Side chain replacements in a minibinder against the Clp protease subunit

The target is the proteolytic subunit of the bacterial ATP-dependent Clp protease: MVIEQTSRGERSFDIYSRLLKERVIFLTGQVEDHMANLIVAQMLFLEAENPEKDIYLYINSPGGVITAGMSIYDTMQFIKPDVSTICMGQAASMGAFLADRRGKR

The starting design is a minibinder of 75 residues: SVMQIDLTPDKDGNILLTVRRGDRVLRRRFAIPFDSPAGKRFRREFADLFLQLKGKEVTVTETANRLRIILRSND

Backbone model:
């Protein structure tokens, strides 16, 4: 997205890639299928990398599509690492649901 | 230990994610047609994500109707 400052092509993406290596996942904006698919993939990747270390989910979301949010929730319940949720500003509707549950934390 | 991740078409032709670890299974339907350009791009990016893993044996196998990623640890 433009927020990622794609004018240099990779600066914002590099930041997310570095933070993913720090086991940080961002749920930013409206929860929808494409975002949920990416978050599910990232959670599976982090479990595969280290099943014993926590994952940190940062949420800034007005909510969105319930089934997309449930795919994120179900993945949080499936994987071995604990998922800690952190609200960054807004967490409404599905975003608040995920934040309050903290993926069992 | 072994984790097996499959992307296959479901009955409606959309991508179905199936993750198996021991006797535990996770299934999620993605609303992306498996054989579409978007579906092919998603499957490629999905596989590429796991190929970045260090210290893990990663096997990626792809056929017309399945992308399979097998993650094996000798620990």

The site lies on the target's helices, where hydrophobic Leu44, Phe45 and Phe78 sit among polar residues such as Asn37, Glu47, Glu49 and Asp74. The binder covers it with three strands, a helix and a loop. All structures and outcomes here are computed rather than measured, and reflect how a structure prediction model judges each variant's interface. Each mutant is made from the running best and compared with it.

What happens with L49F, in the binder's first helix? The mutant is far less likely to bind, by the model. Binder Leu49 rests against target Phe45, whereas with phenylalanine there the binder cannot be placed reliably. The ring may be too bulky, though an uncertain structure cannot confirm that. The starting design remains the running best.

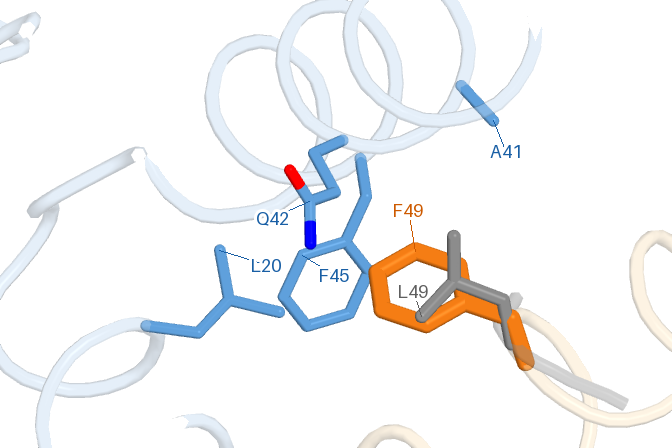
L49F is laid onto the earlier design's pose, with the old side chain gray, the new one orange, and target Leu20, Ala41, Gln42 and Phe45 blue. In every panel, a dashed line is a polar contact in that particular model; only those that persist from model to model count as bonds in the text.

How does L26M, on the third strand, fare? It is predicted to impair binding. Binder Leu26 lies against target Asp74, Thr75 and Phe78, and methionine loses Asp74 while the binder shifts and its Arg21 reaches target Lys80. Branched leucine probably fits this surface better than a flexible, linear chain, and it stays.

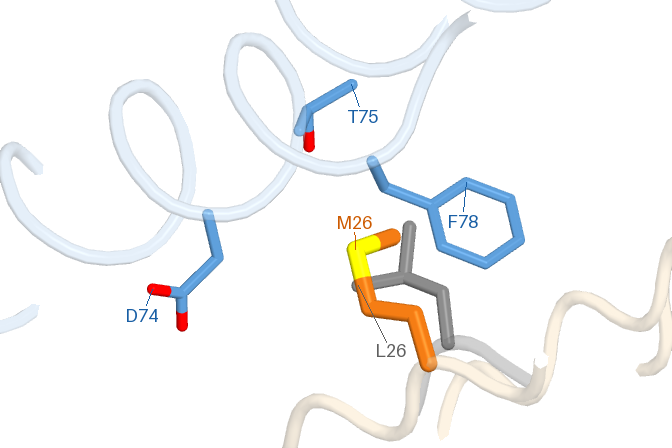
L26M is shown with target Asp74, Thr75 and Phe78.

What about L53R, in the loop after the helix? This is expected to hurt a great deal. Binder Leu53 touches target Phe45, Ala48 and Glu49, and the arginine mutant has no dependable modelled arrangement. Despite the nearby glutamate, a long, charged chain seems a poor match for this largely nonpolar patch. The replacement is dropped.

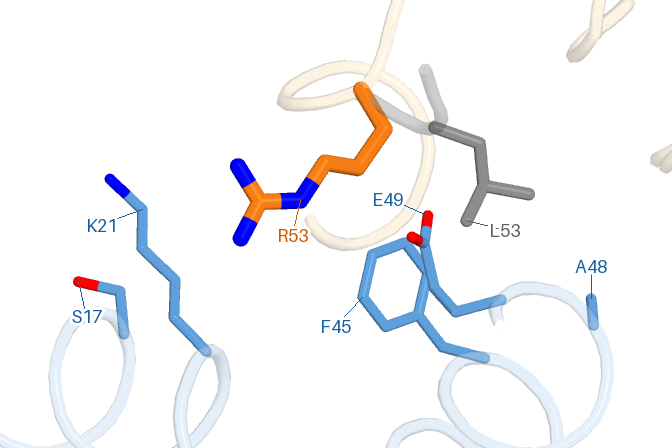
L53R appears near target Phe45, Ala48 and Glu49.

Which way does R28L, on the third strand, go? The modelled interaction gets much stronger. Binder Arg28 contacts target Ser71 and forms a salt bridge with Asp74; leucine gives up the bridge, keeps Ser71 and adds Val40. Nonpolar contact is plausibly worth more here than an ion pair, whose partners must shed water to meet. This mutant becomes the running best.

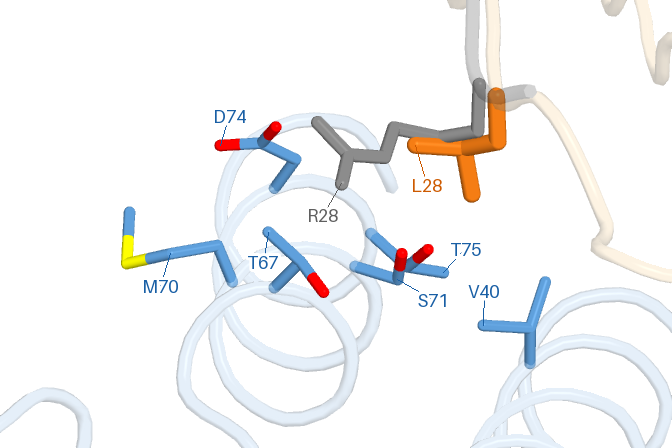
R28L is shown among target residues including Val40, Ser71 and Asp74.

What follows from V19F, on the second strand? It is predicted to be strongly deleterious. Both side chains meet target Leu44 and Phe78, so the contacts alone do not explain the result. Perhaps a space suited to valine takes a ring only with strain. The binder keeps Val19.

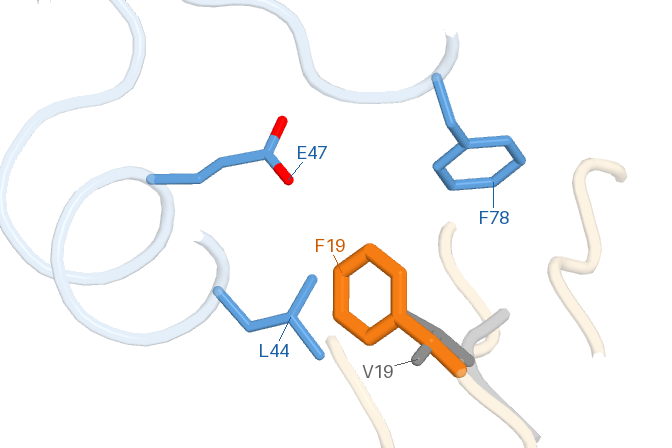
V19F is drawn beside target Leu44, Glu47 and Phe78.

How does the third strand take L28K? Binding becomes far less likely, by the model. Lysine retains leucine's contacts with target Val40 and Ser71 and adds hydrogen bonds to Asn37 and Ser71, while binder Phe42 loses touch with target Asn37. Lysine and arginine both trail leucine, which suggests that polar bonds do not repay the cost of partly burying a charge here. Leu28 stays in the binder.

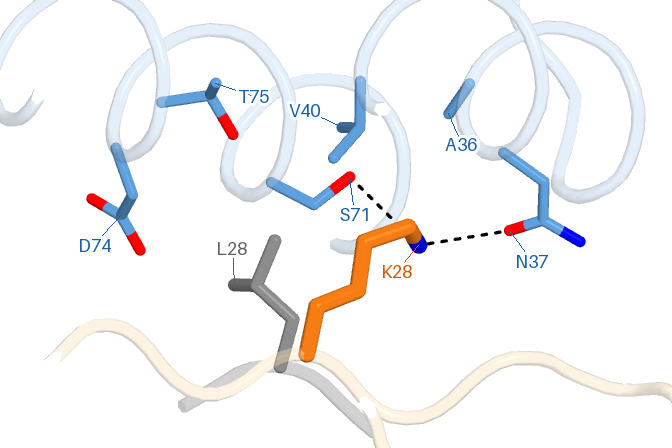
L28K appears with target residues including Asn37, Val40 and Ser71.

What does M3N do on the first strand? It is predicted to be neutral. Binder Met3 touches target Ala48, and asparagine finds no lasting partner. Elsewhere, binder Phe30 and Ile32 pick up target Asp33 and His34, respectively. The lost contact may be minor or offset by these gains. The running best is unchanged.

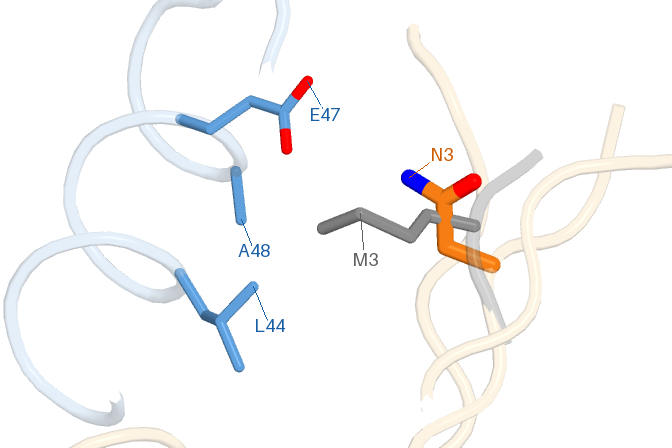
M3N is shown near target Leu44, Glu47 and Ala48.

And F50R, in the helix? The modelled interaction gets much weaker. Binder Phe50 nestles against target Leu44 and Phe45, while arginine only grazes Phe45. The binder shifts, bringing its Met3 to target Leu44 and Glu47 and its Phe30 to target Asp33. These gains apparently cannot replace a ring covering hydrophobic surface, and phenylalanine is retained.

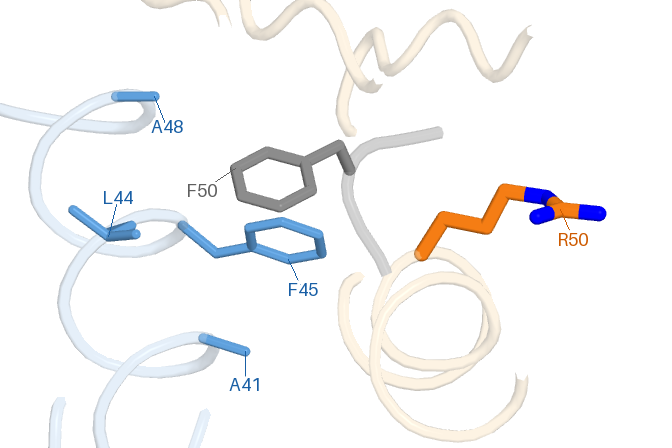
F50R is drawn with target Ala41, Leu44, Phe45 and Ala48.

Where does L53M, in the loop, lead? It is predicted to impair binding severely. Methionine reaches the same target residues as leucine, Phe45, Ala48 and Glu49, so no lost partner accounts for it. Like arginine, it is longer and more flexible than leucine, which may be the shared problem. Leucine remains.

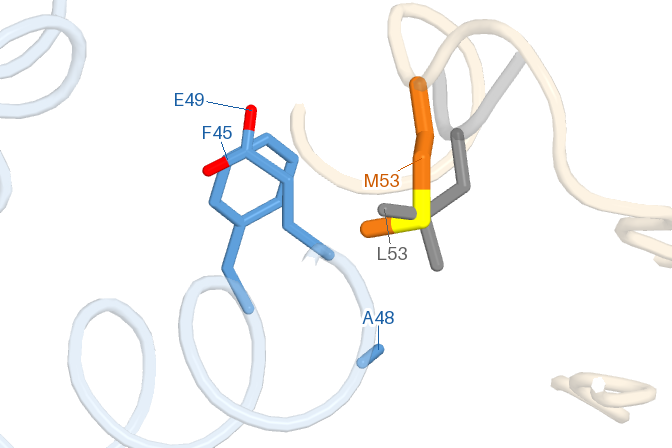
L53M appears beside target Phe45, Ala48 and Glu49.

What is the effect of R24Y, on the third strand? It is expected to hurt considerably. Binder Arg24 lies along target Phe78 and hydrogen bonds to its backbone, whereas tyrosine loses the bond and scarcely reaches that residue. Arginine's reach and hydrogen bond donors probably secure this edge of the site, and it is kept.

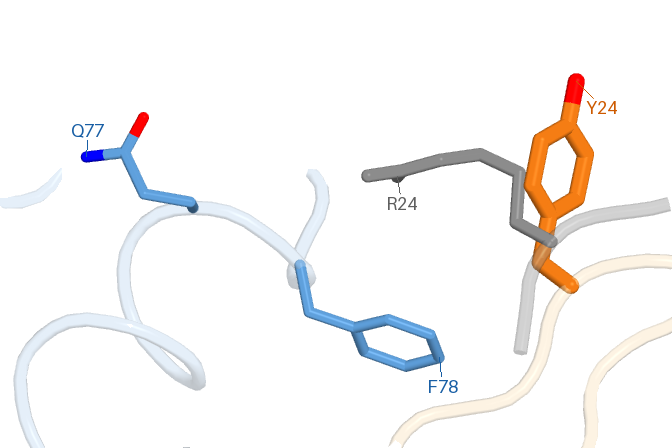
R24Y is shown with target Gln77 and Phe78.

How about K56Y, at a loop position? By the model, this mutant is much less likely to bind. Binder Lys56 sits against target Glu49, and with tyrosine the model cannot settle on a placement. Losing a positive charge beside an acid is one possible cause. The running best stands.

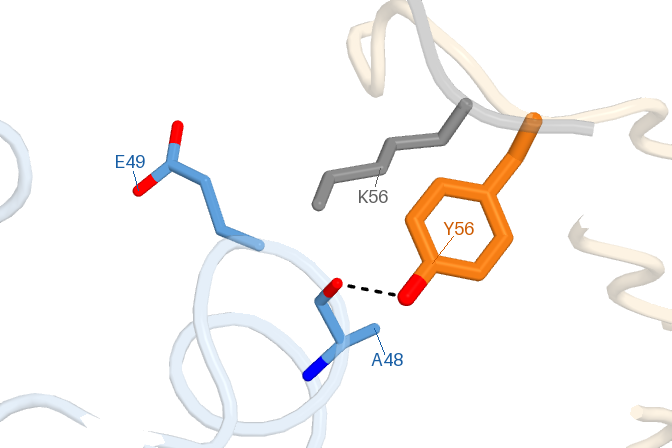
K56Y is drawn near target Ala48 and Glu49.

What comes of F42A, in the helix? It is predicted to improve binding. Binder Phe42 leans on target Asn37, which alanine hardly reaches, but contacts appear elsewhere. Binder Phe30 meets target Asp33, the backbone of binder Ala31 hydrogen bonds to that same aspartate, and binder Leu49 meets target Gln42. Removing the ring may let its neighbours settle closer. The running best now carries R28L+F42A.

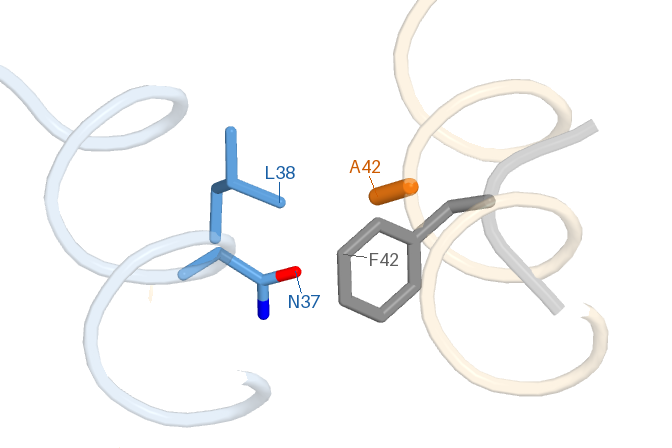
F42A appears with target Asn37 and Leu38.

How does L71P, on the fifth strand, turn out? The modelled interaction stays about the same. Binder Leu71 only brushes target Ala48; proline makes fuller contact, and binder Met3 also meets that alanine. Proline often disrupts strands, but neither that tendency nor the added contact shows in the outcome. It is not carried forward.

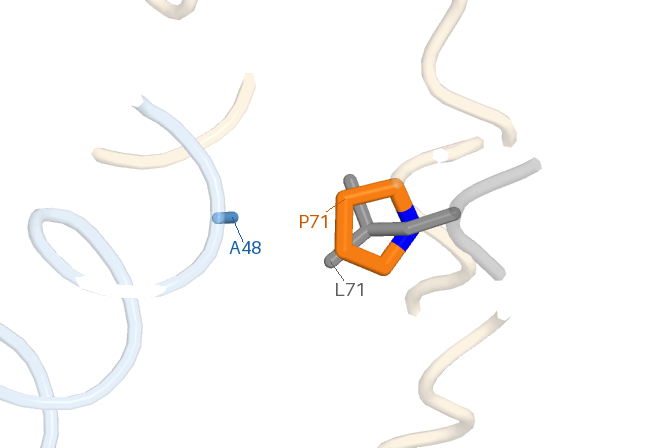
L71P is shown beside target Ala48.

What happens with I32M, in the loop before the helix? The mutant is about as likely to bind, by the model. Both side chains touch target Asp33, His34 and Asn37, suggesting that this polar edge accepts more than one shape. The binder keeps isoleucine.

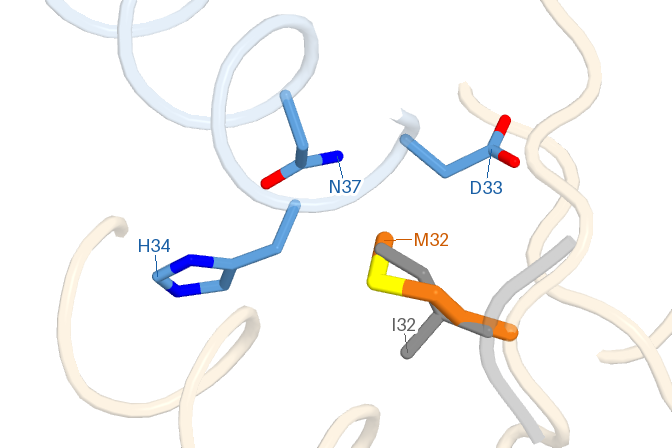
I32M is drawn with target Asp33, His34 and Asn37.

And what of L53V, in the loop after the helix? The replacement is predicted to be neutral. Valine holds target Phe45 and Ala48 but loses Glu49, which gains a hydrogen bond from the backbone of binder Lys54. Binder Phe30 also loses target Asp33. Set beside arginine and methionine, valine suggests that this position prefers a compact, branched hydrophobic residue. The running best keeps leucine.

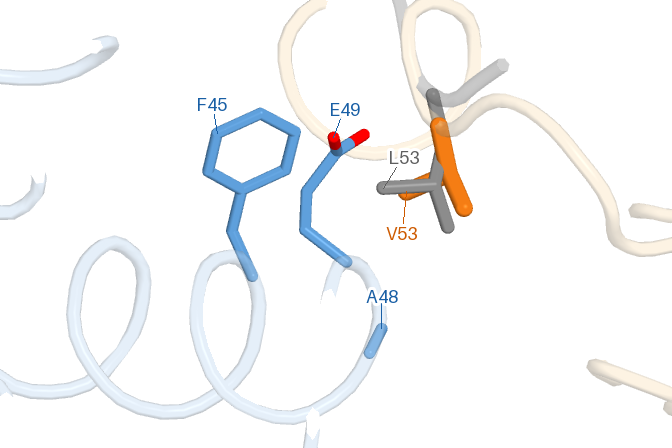
L53V appears against target Phe45, Ala48 and Glu49.

What does R21H do on the second strand? It is expected neither to help nor to hurt. Binder Arg21 forms a salt bridge with target Glu47, while histidine makes only glancing contact with Glu47 and Phe78. The bridge seems to contribute little, as is common for ion pairs open to water. Arginine stays.

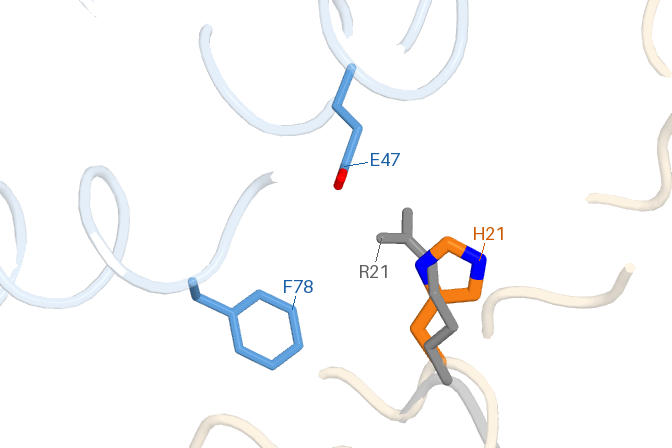
R21H is shown near target Glu47 and Phe78.

The best design overall is R28L+F42A, which has a confidently predicted interface and is far more likely to bind than the start, by the model: SVMQIDLTPDKDGNILLTVRRGDRVLRLRFAIPFDSPAGKRARREFADLFLQLKGKEVTVTETANRLRIILRSND

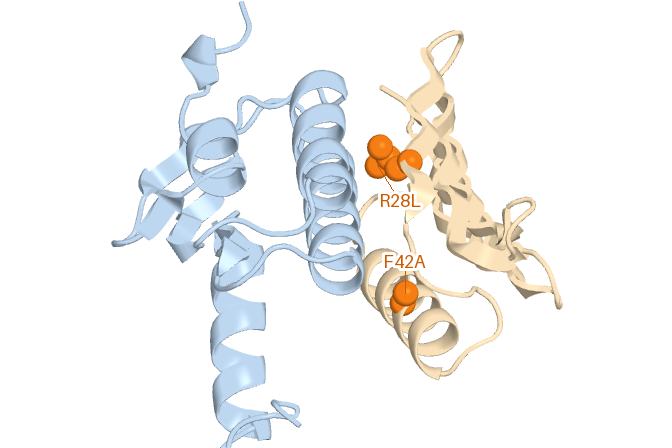
The whole final complex shows the target in pale blue and the binder in pale orange, with the R28L+F42A side chains as orange spheres.

What, then, does this target want from a binder? The predictions favor a closely fitted hydrophobic centre. Binder Val19 and Leu26 meet target Phe78, binder Phe46, Leu49 and Phe50 cover the patch around target Leu44 and Phe45, and binder Leu28 reaches target Val40. Binder position 53 does best with a branched residue, leucine or valine, and position 42 does better with small alanine than with phenylalanine. At the edges, the predictions favor binder Arg24 at the backbone of target Phe78 and binder Lys56 beside target Glu49, while binder positions 3, 21, 32 and 71 tolerate the replacement tried at each.

The predictions argue against positive charge at binder positions 28, 50 and 53, aromatic rings at 19, 24, 49 and 56, and methionine in place of leucine at 26 and 53. On this surface they appear to reward nonpolar side chains of fitting size and shape more than salt bridges to target Glu47 or Asp74.